Scientist: The target is a DNA-binding transcriptional regulator of the MarR family.

Target sequence: MSDTTAPAPGATHAATHGTTRAAAARPRQEDIVTGIMRQWAQVHPDLDLEPIGVIGRINRCAALLQQAADAQLRPERLTRAEFDLLGTLRRSGRPLTAGELARETFASGAAVTKRLQRLEQQGLVERRTDERDRRVAHLTLTGAGRELADRALPDQLDREHALLAGLSPEHRAELADRLAELLLLLEGSVPRS

Starting minibinder: MTKEERFDRYIERLFDKYMVIKAEMKKEGASEDELWDFYLAFIRFVDSEEEKFRAEMAEEAAQ

Structure prediction before any mutation:
């Protein structure tokens, strides 16, 4: 198990005229997960730590992206979960029940109901009782909800493009493909309620 | 009562408790930003609890 944190082949200390390779190589930047894996390797040197390298980075990226989304949505006084509900209603093109929204967002029925109540109080969603069955309510966007969904998504995408701009287009496409593969694997192993 | 129904009641109780704490924070003069930050923290907690429940259900299905 080799620790190759700063391979520097080609750096020379010889003083030569006309060709100098003595410039110090820039140290490889280290993310926090690299450090965590190094610490665990010291404690448990025989364990295969590869899952930490993948899953730990996914979790850290998700947390940072969640913080960025919360900051973007703060002026609207929306959580990301509430914004996702608005997006689901906007994409569906038809009224949805709370049960349909829970299934589409993988949230508990109770949490969806509470989030919808808050969105109603904000004037972004409206509820209409089914004419045939009063126990069923249908949710739709209000005009304000539609306008917000249509404004907020482009704004979020602009900021998300900026967050990803440090990756080349090729690396972004590769990452999306690998995450799609992982997502399909995970969806196959997690039952839908 | 099913596990799903029991979990939903648990989530309802969490929201009830949130409302009590929020009311006390307002009574003690919490700012709108403090109330919002508390709501965000609470929603993230609920999300985490839902993830745990979903994972538990997946493990039981796989036996």

All structures and changes in binding here come from computation, not measurement.

Does D8N disrupt the binder's association with the target?

Colleague: No, predicted association is essentially unaffected. In the binder's first helix, D8 rests against target A110. Asparagine keeps that contact and hydrogen-bonds to the A110 backbone, without evident benefit, so D8 stays.

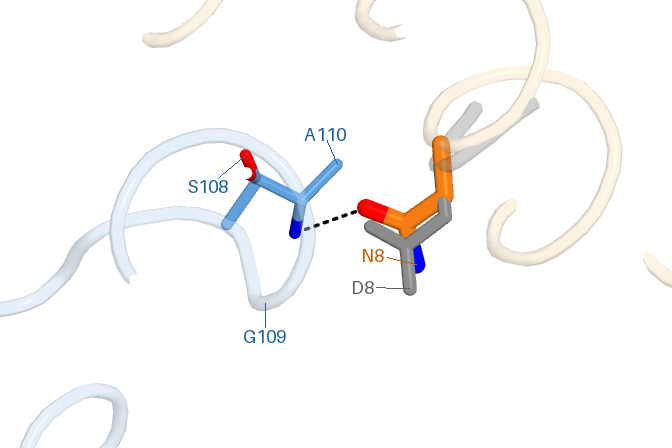
D8N near target S108, G109 and A110, with the old side chain gray, the new one orange and target residues blue. Only one of the repeated predictions is pictured each time, with dashes for its possible hydrogen bonds; the discussion ignores those that don't recur across predictions.

Scientist: Determine whether binding rises after A58L.

Colleague: No, it stays flat in the prediction. Late in the second helix, alanine touches target P191, while leucine touches V190 instead. Trading one loop contact for another seems to gain nothing.

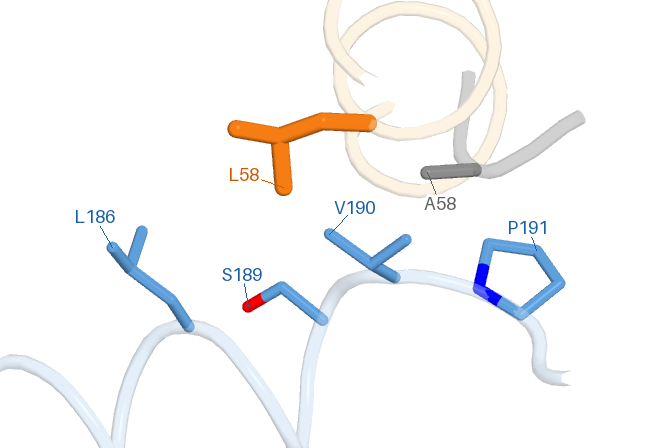
A58L beside target V190 and P191.

Scientist: What's M57L likely to do to binding?

Colleague: Likely nothing. Neither side chain at this second-helix position makes lasting contact with the target.

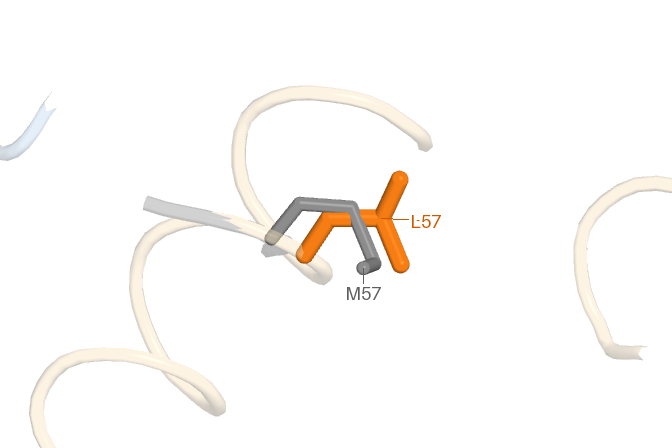
M57L, with no target residue close enough to draw.

Scientist: Should the F15L candidate be considered a downgrade?

Colleague: Yes, a predicted downgrade. F15, in the first helix, lies against target K114, whereas the leucine candidate cannot be placed reliably. A flat ring may support the lysine's long side chain better.

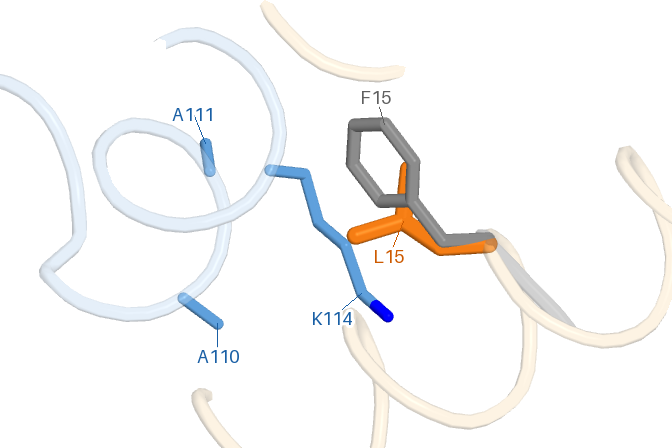
F15L laid onto the earlier pose, near target A110, A111 and K114.

Scientist: Does I11V disrupt association?

Colleague: No, it is modelled as about unchanged. The smaller valine still reaches target A110 and A111 from the first helix, although binder R54 loses its hydrogen bond to the target's F106 backbone. The starting sequence remains the working design.

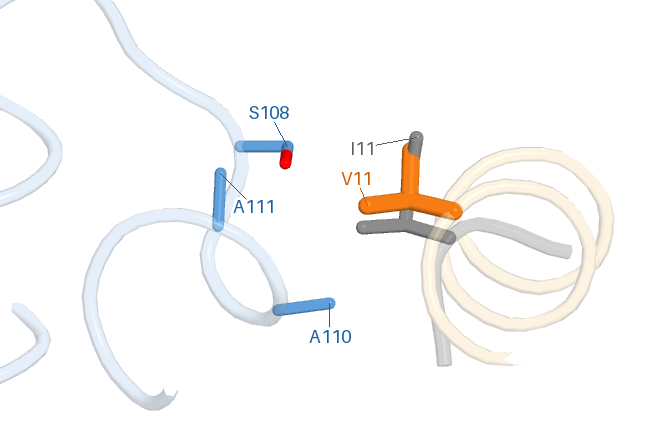
I11V beside target S108, A110 and A111.

Scientist: Does binding rise after F15Y?

Colleague: Yes, predicted binding rises, and F15Y enters the working design. Tyrosine keeps an aromatic ring against target K114. Its hydroxyl makes no identified hydrogen bond, so the contacts leave the gain unexplained.

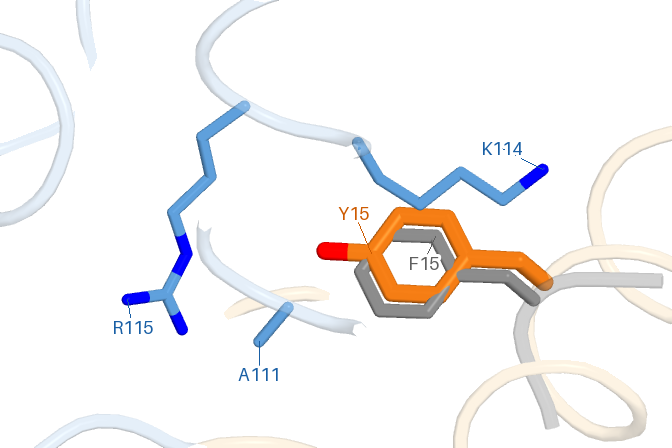
F15Y near target A111, K114 and R115.

Scientist: What is W36Q likely to do?

Colleague: Likely diminish binding greatly. From the second helix, W36 spans target R74, R77, L78, T79 and R118. With glutamine, the binding arrangement is uncertain, presumably because a small amide cannot replace that broad ring among the arginines.

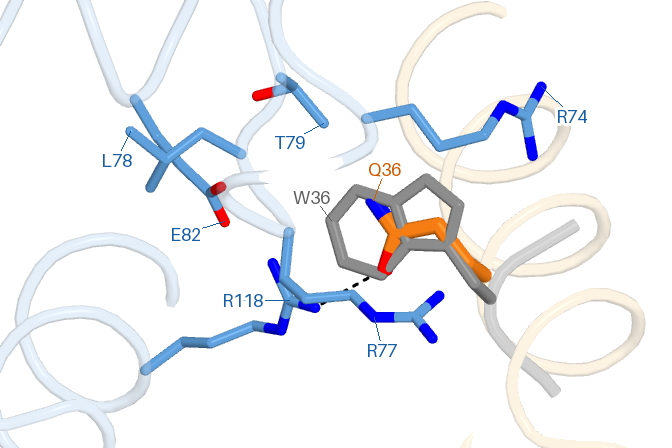
W36Q amid target R74, R77, L78, T79 and R118.

Scientist: Is E50R a downgrade from the working design?

Colleague: Yes, a large one by prediction. E50, in the second helix, nestles against target A107 and S108, hydrogen-bonding to the serine's side chain and backbone. Arginine yields no dependable placement. It probably cannot replace those bonds, and it brings positive charge near target R115.

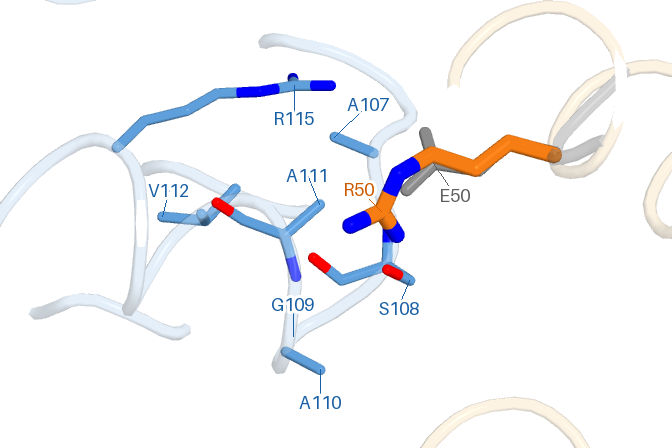
E50R laid onto the earlier pose, near target A107, S108 and R115.

Scientist: Does Y15M disrupt association?

Colleague: Yes, severely, according to the prediction. Tyrosine leans on target K114, but the methionine candidate has no trustworthy fit. Together with leucine's result, this suggests the position needs an aromatic ring rather than just a hydrophobic group.

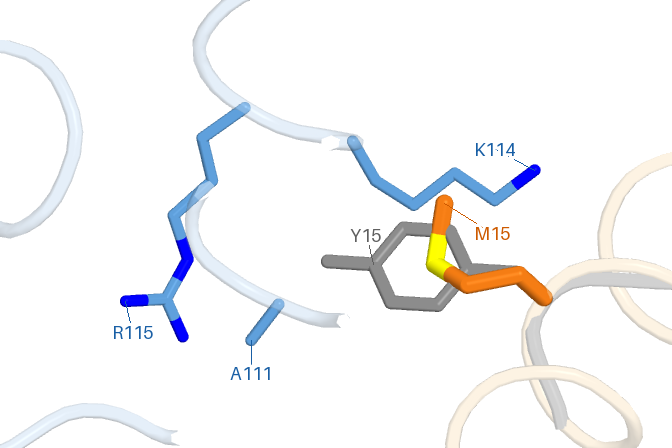
Y15M laid onto the earlier pose, near target A111, K114 and R115.

Scientist: Determine whether binding rises after D8L.

Colleague: No, it is predicted to fall. The aspartate sits against target A110, and with leucine the binder's position becomes doubtful. Since asparagine is tolerated, a short polar group may suit this spot.

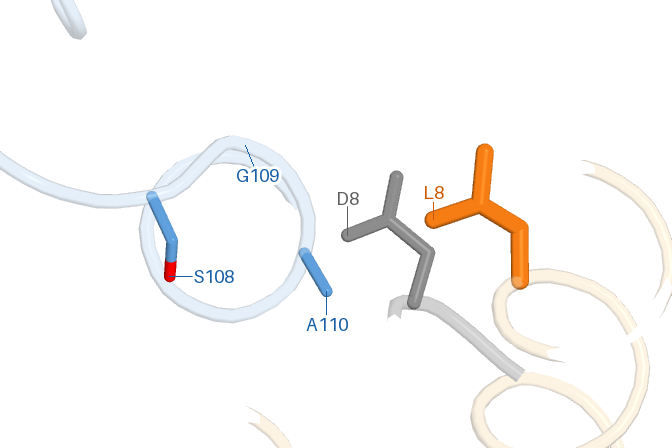
D8L near target S108, G109 and A110.

Scientist: What's I43D likely to do to binding?

Colleague: Likely enhance it greatly. In the second helix, isoleucine simply touches target T79. Aspartate keeps that contact, hydrogen-bonds to T79 and forms a salt bridge with target R115. Binder E50 also gains a bridge to R115, and binder Y15 reaches target A111. A carboxylate apparently suits this polar, positive patch. The working design now carries F15Y/I43D.

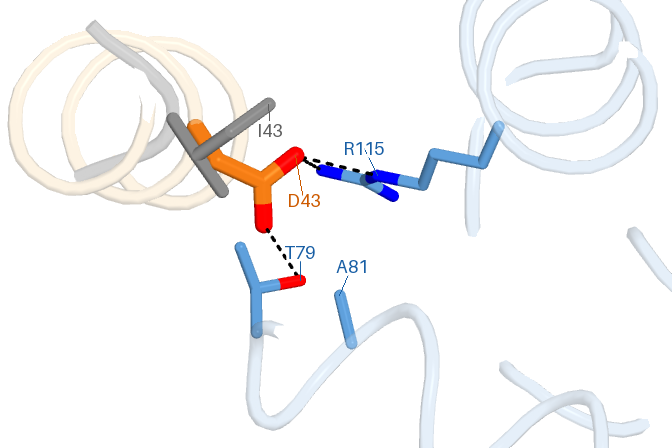
I43D beside target T79, A81 and R115.

Scientist: Should R54S count as a downgrade?

Colleague: No, the prediction makes it a lateral move. R54, in the second helix, rests on target F106 and hydrogen-bonds to its backbone, while serine only grazes it. Those contacts appear dispensable, though R54 stays.

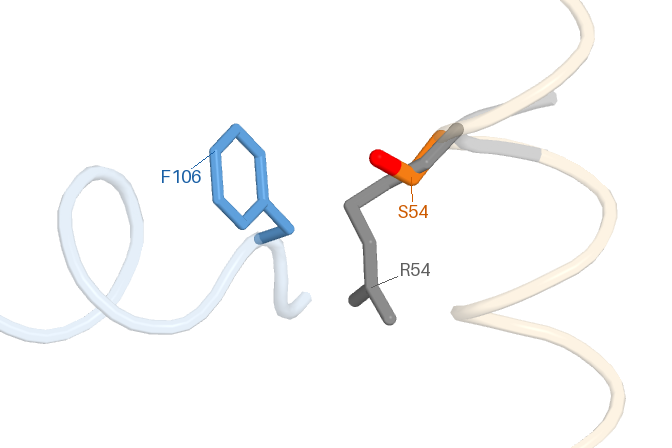
R54S beside target F106, with the old binder laid onto the new pose.

Scientist: Does E50D disrupt association?

Colleague: No, computed association holds about steady. Aspartate preserves the contacts with target A107 and S108, hydrogen bonds included. It loses the bridge to target R115, while binder D43 gains a backbone hydrogen bond with that arginine. Either acid seems adequate, and E50 is retained.

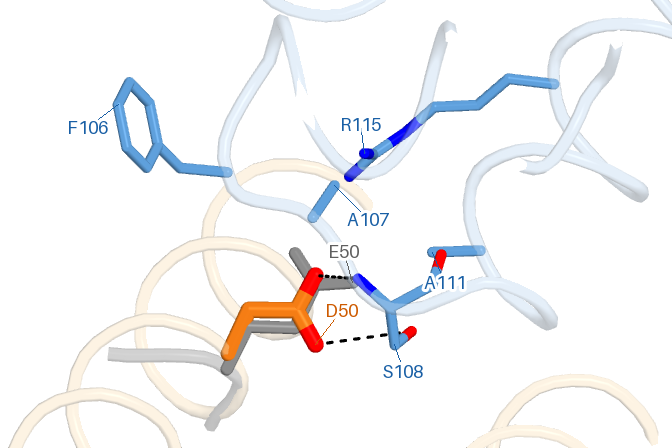
E50D near target A107, S108 and R115.

Scientist: Does binding rise after E12F?

Colleague: No, it is expected to stay level. In the first helix, glutamate only brushes target A110. Phenylalanine lies against A110 and K114, and binder E59 gains contact with target P191. The added contact brings no clear advantage, so E12 stays.

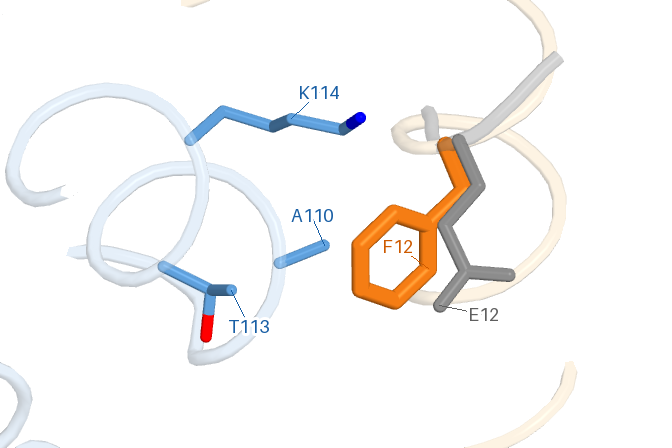
E12F beside target A110, T113 and K114.

Scientist: What is Y39E likely to do?

Colleague: Likely weaken binding. Y39, in the second helix, touches target T79, E82 and R118 and hydrogen-bonds to E82. Glutamate forms a salt bridge with R118 but puts negative charge beside E82, and binder E50 loses its bridge to target R115. Repulsion and the missing ring plausibly outweigh the new pairing.

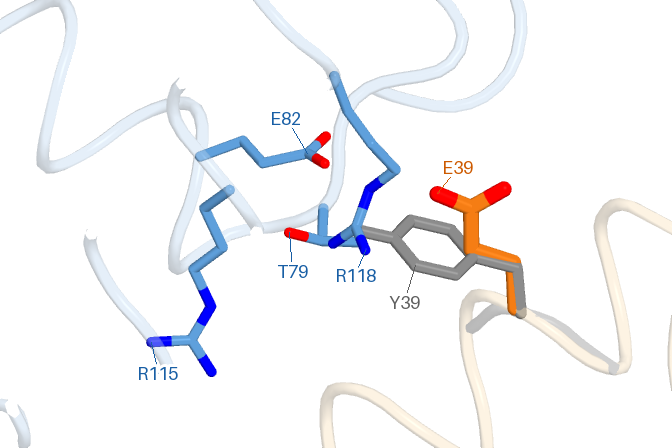
Y39E among target T79, E82 and R118.

Scientist: Would the D8M candidate be a downgrade?

Colleague: Yes, a steep predicted downgrade. In the current working design, D8 hydrogen-bonds to the backbone of target A110. Methionine keeps only the touch, and the binder shifts. Its F7 leaves target S108, and its I11 and Y15 leave A111. New contacts with target K114 and Q117 apparently fail to compensate. As with leucine, losing the short polar group looks costly.

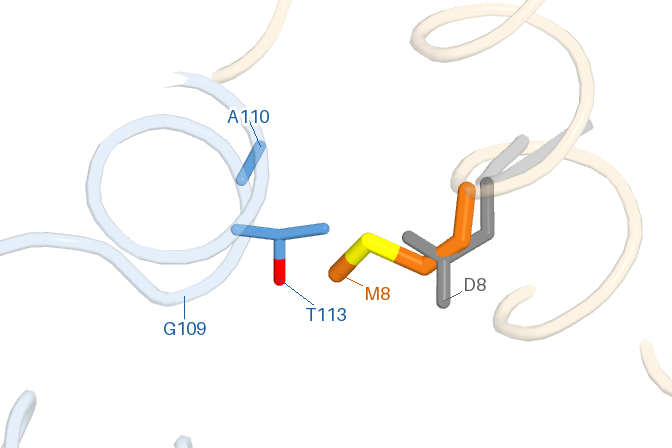
D8M near target G109, A110 and T113, with the old binder laid onto the new pose.

Scientist: Does D43Y disrupt association?

Colleague: Yes, predicted association is badly disrupted. Tyrosine touches target T79, A81 and R115 and hydrogen-bonds to the A81 backbone, but gives up aspartate's hydrogen bond to T79 and bridge to R115. Binder E50 also loses its R115 bridge, while binder Y15 and L40 lose contact with target A111 and T79, respectively. A compact acid probably fits this site better than a bulky neutral ring.

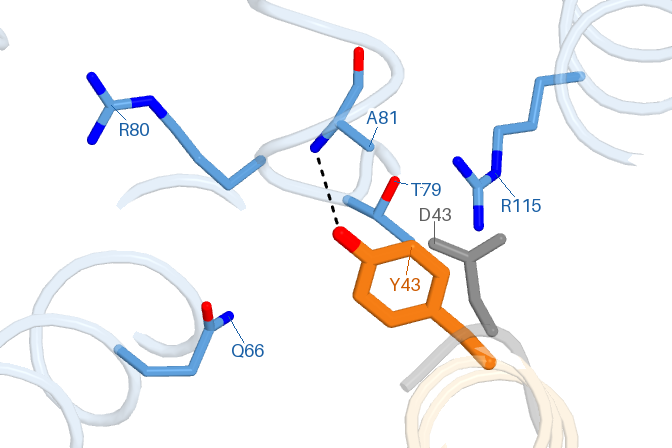
D43Y beside target T79, A81 and R115.

Scientist: Which design comes out best overall?

Colleague: The one carrying F15Y/I43D, which has a confidently modelled interface and is predicted to bind far better than the start.

Final sequence: MTKEERFDRYIERLYDKYMVIKAEMKKEGASEDELWDFYLAFDRFVDSEEEKFRAEMAEEAAQ

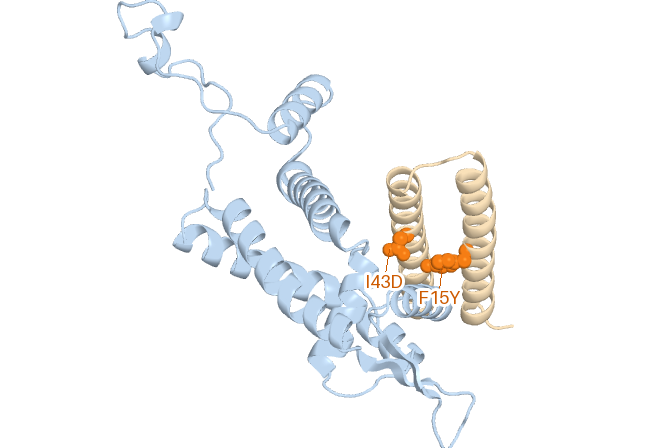
The final complex, with the target pale blue, the binder pale orange and the F15Y and I43D side chains as orange spheres.

Scientist: What does this target want from a binder?

Colleague: The predictions favor aromatic rings and well-placed acids against its many positive side chains. For rings, that means binder Y15 against target K114, W36 across the patch around R74, R77 and R118, and Y39 beside E82. For acids, it means aspartate at binder position 43, facing target T79 and R115, and either glutamate or aspartate at 50, facing S108. Binder position 8 prefers a short polar side chain by target A110. Binder D33, D37, R44 and D47 also form modelled salt bridges, but their importance is untested.

The substitutions tried at binder positions 11, 12, 54, 57 and 58 make little difference. The predictions argue against replacing the rings with nonaromatic side chains, and against hydrophobic residues at 8, an acid at 39, bulk at 43 or positive charge at 50.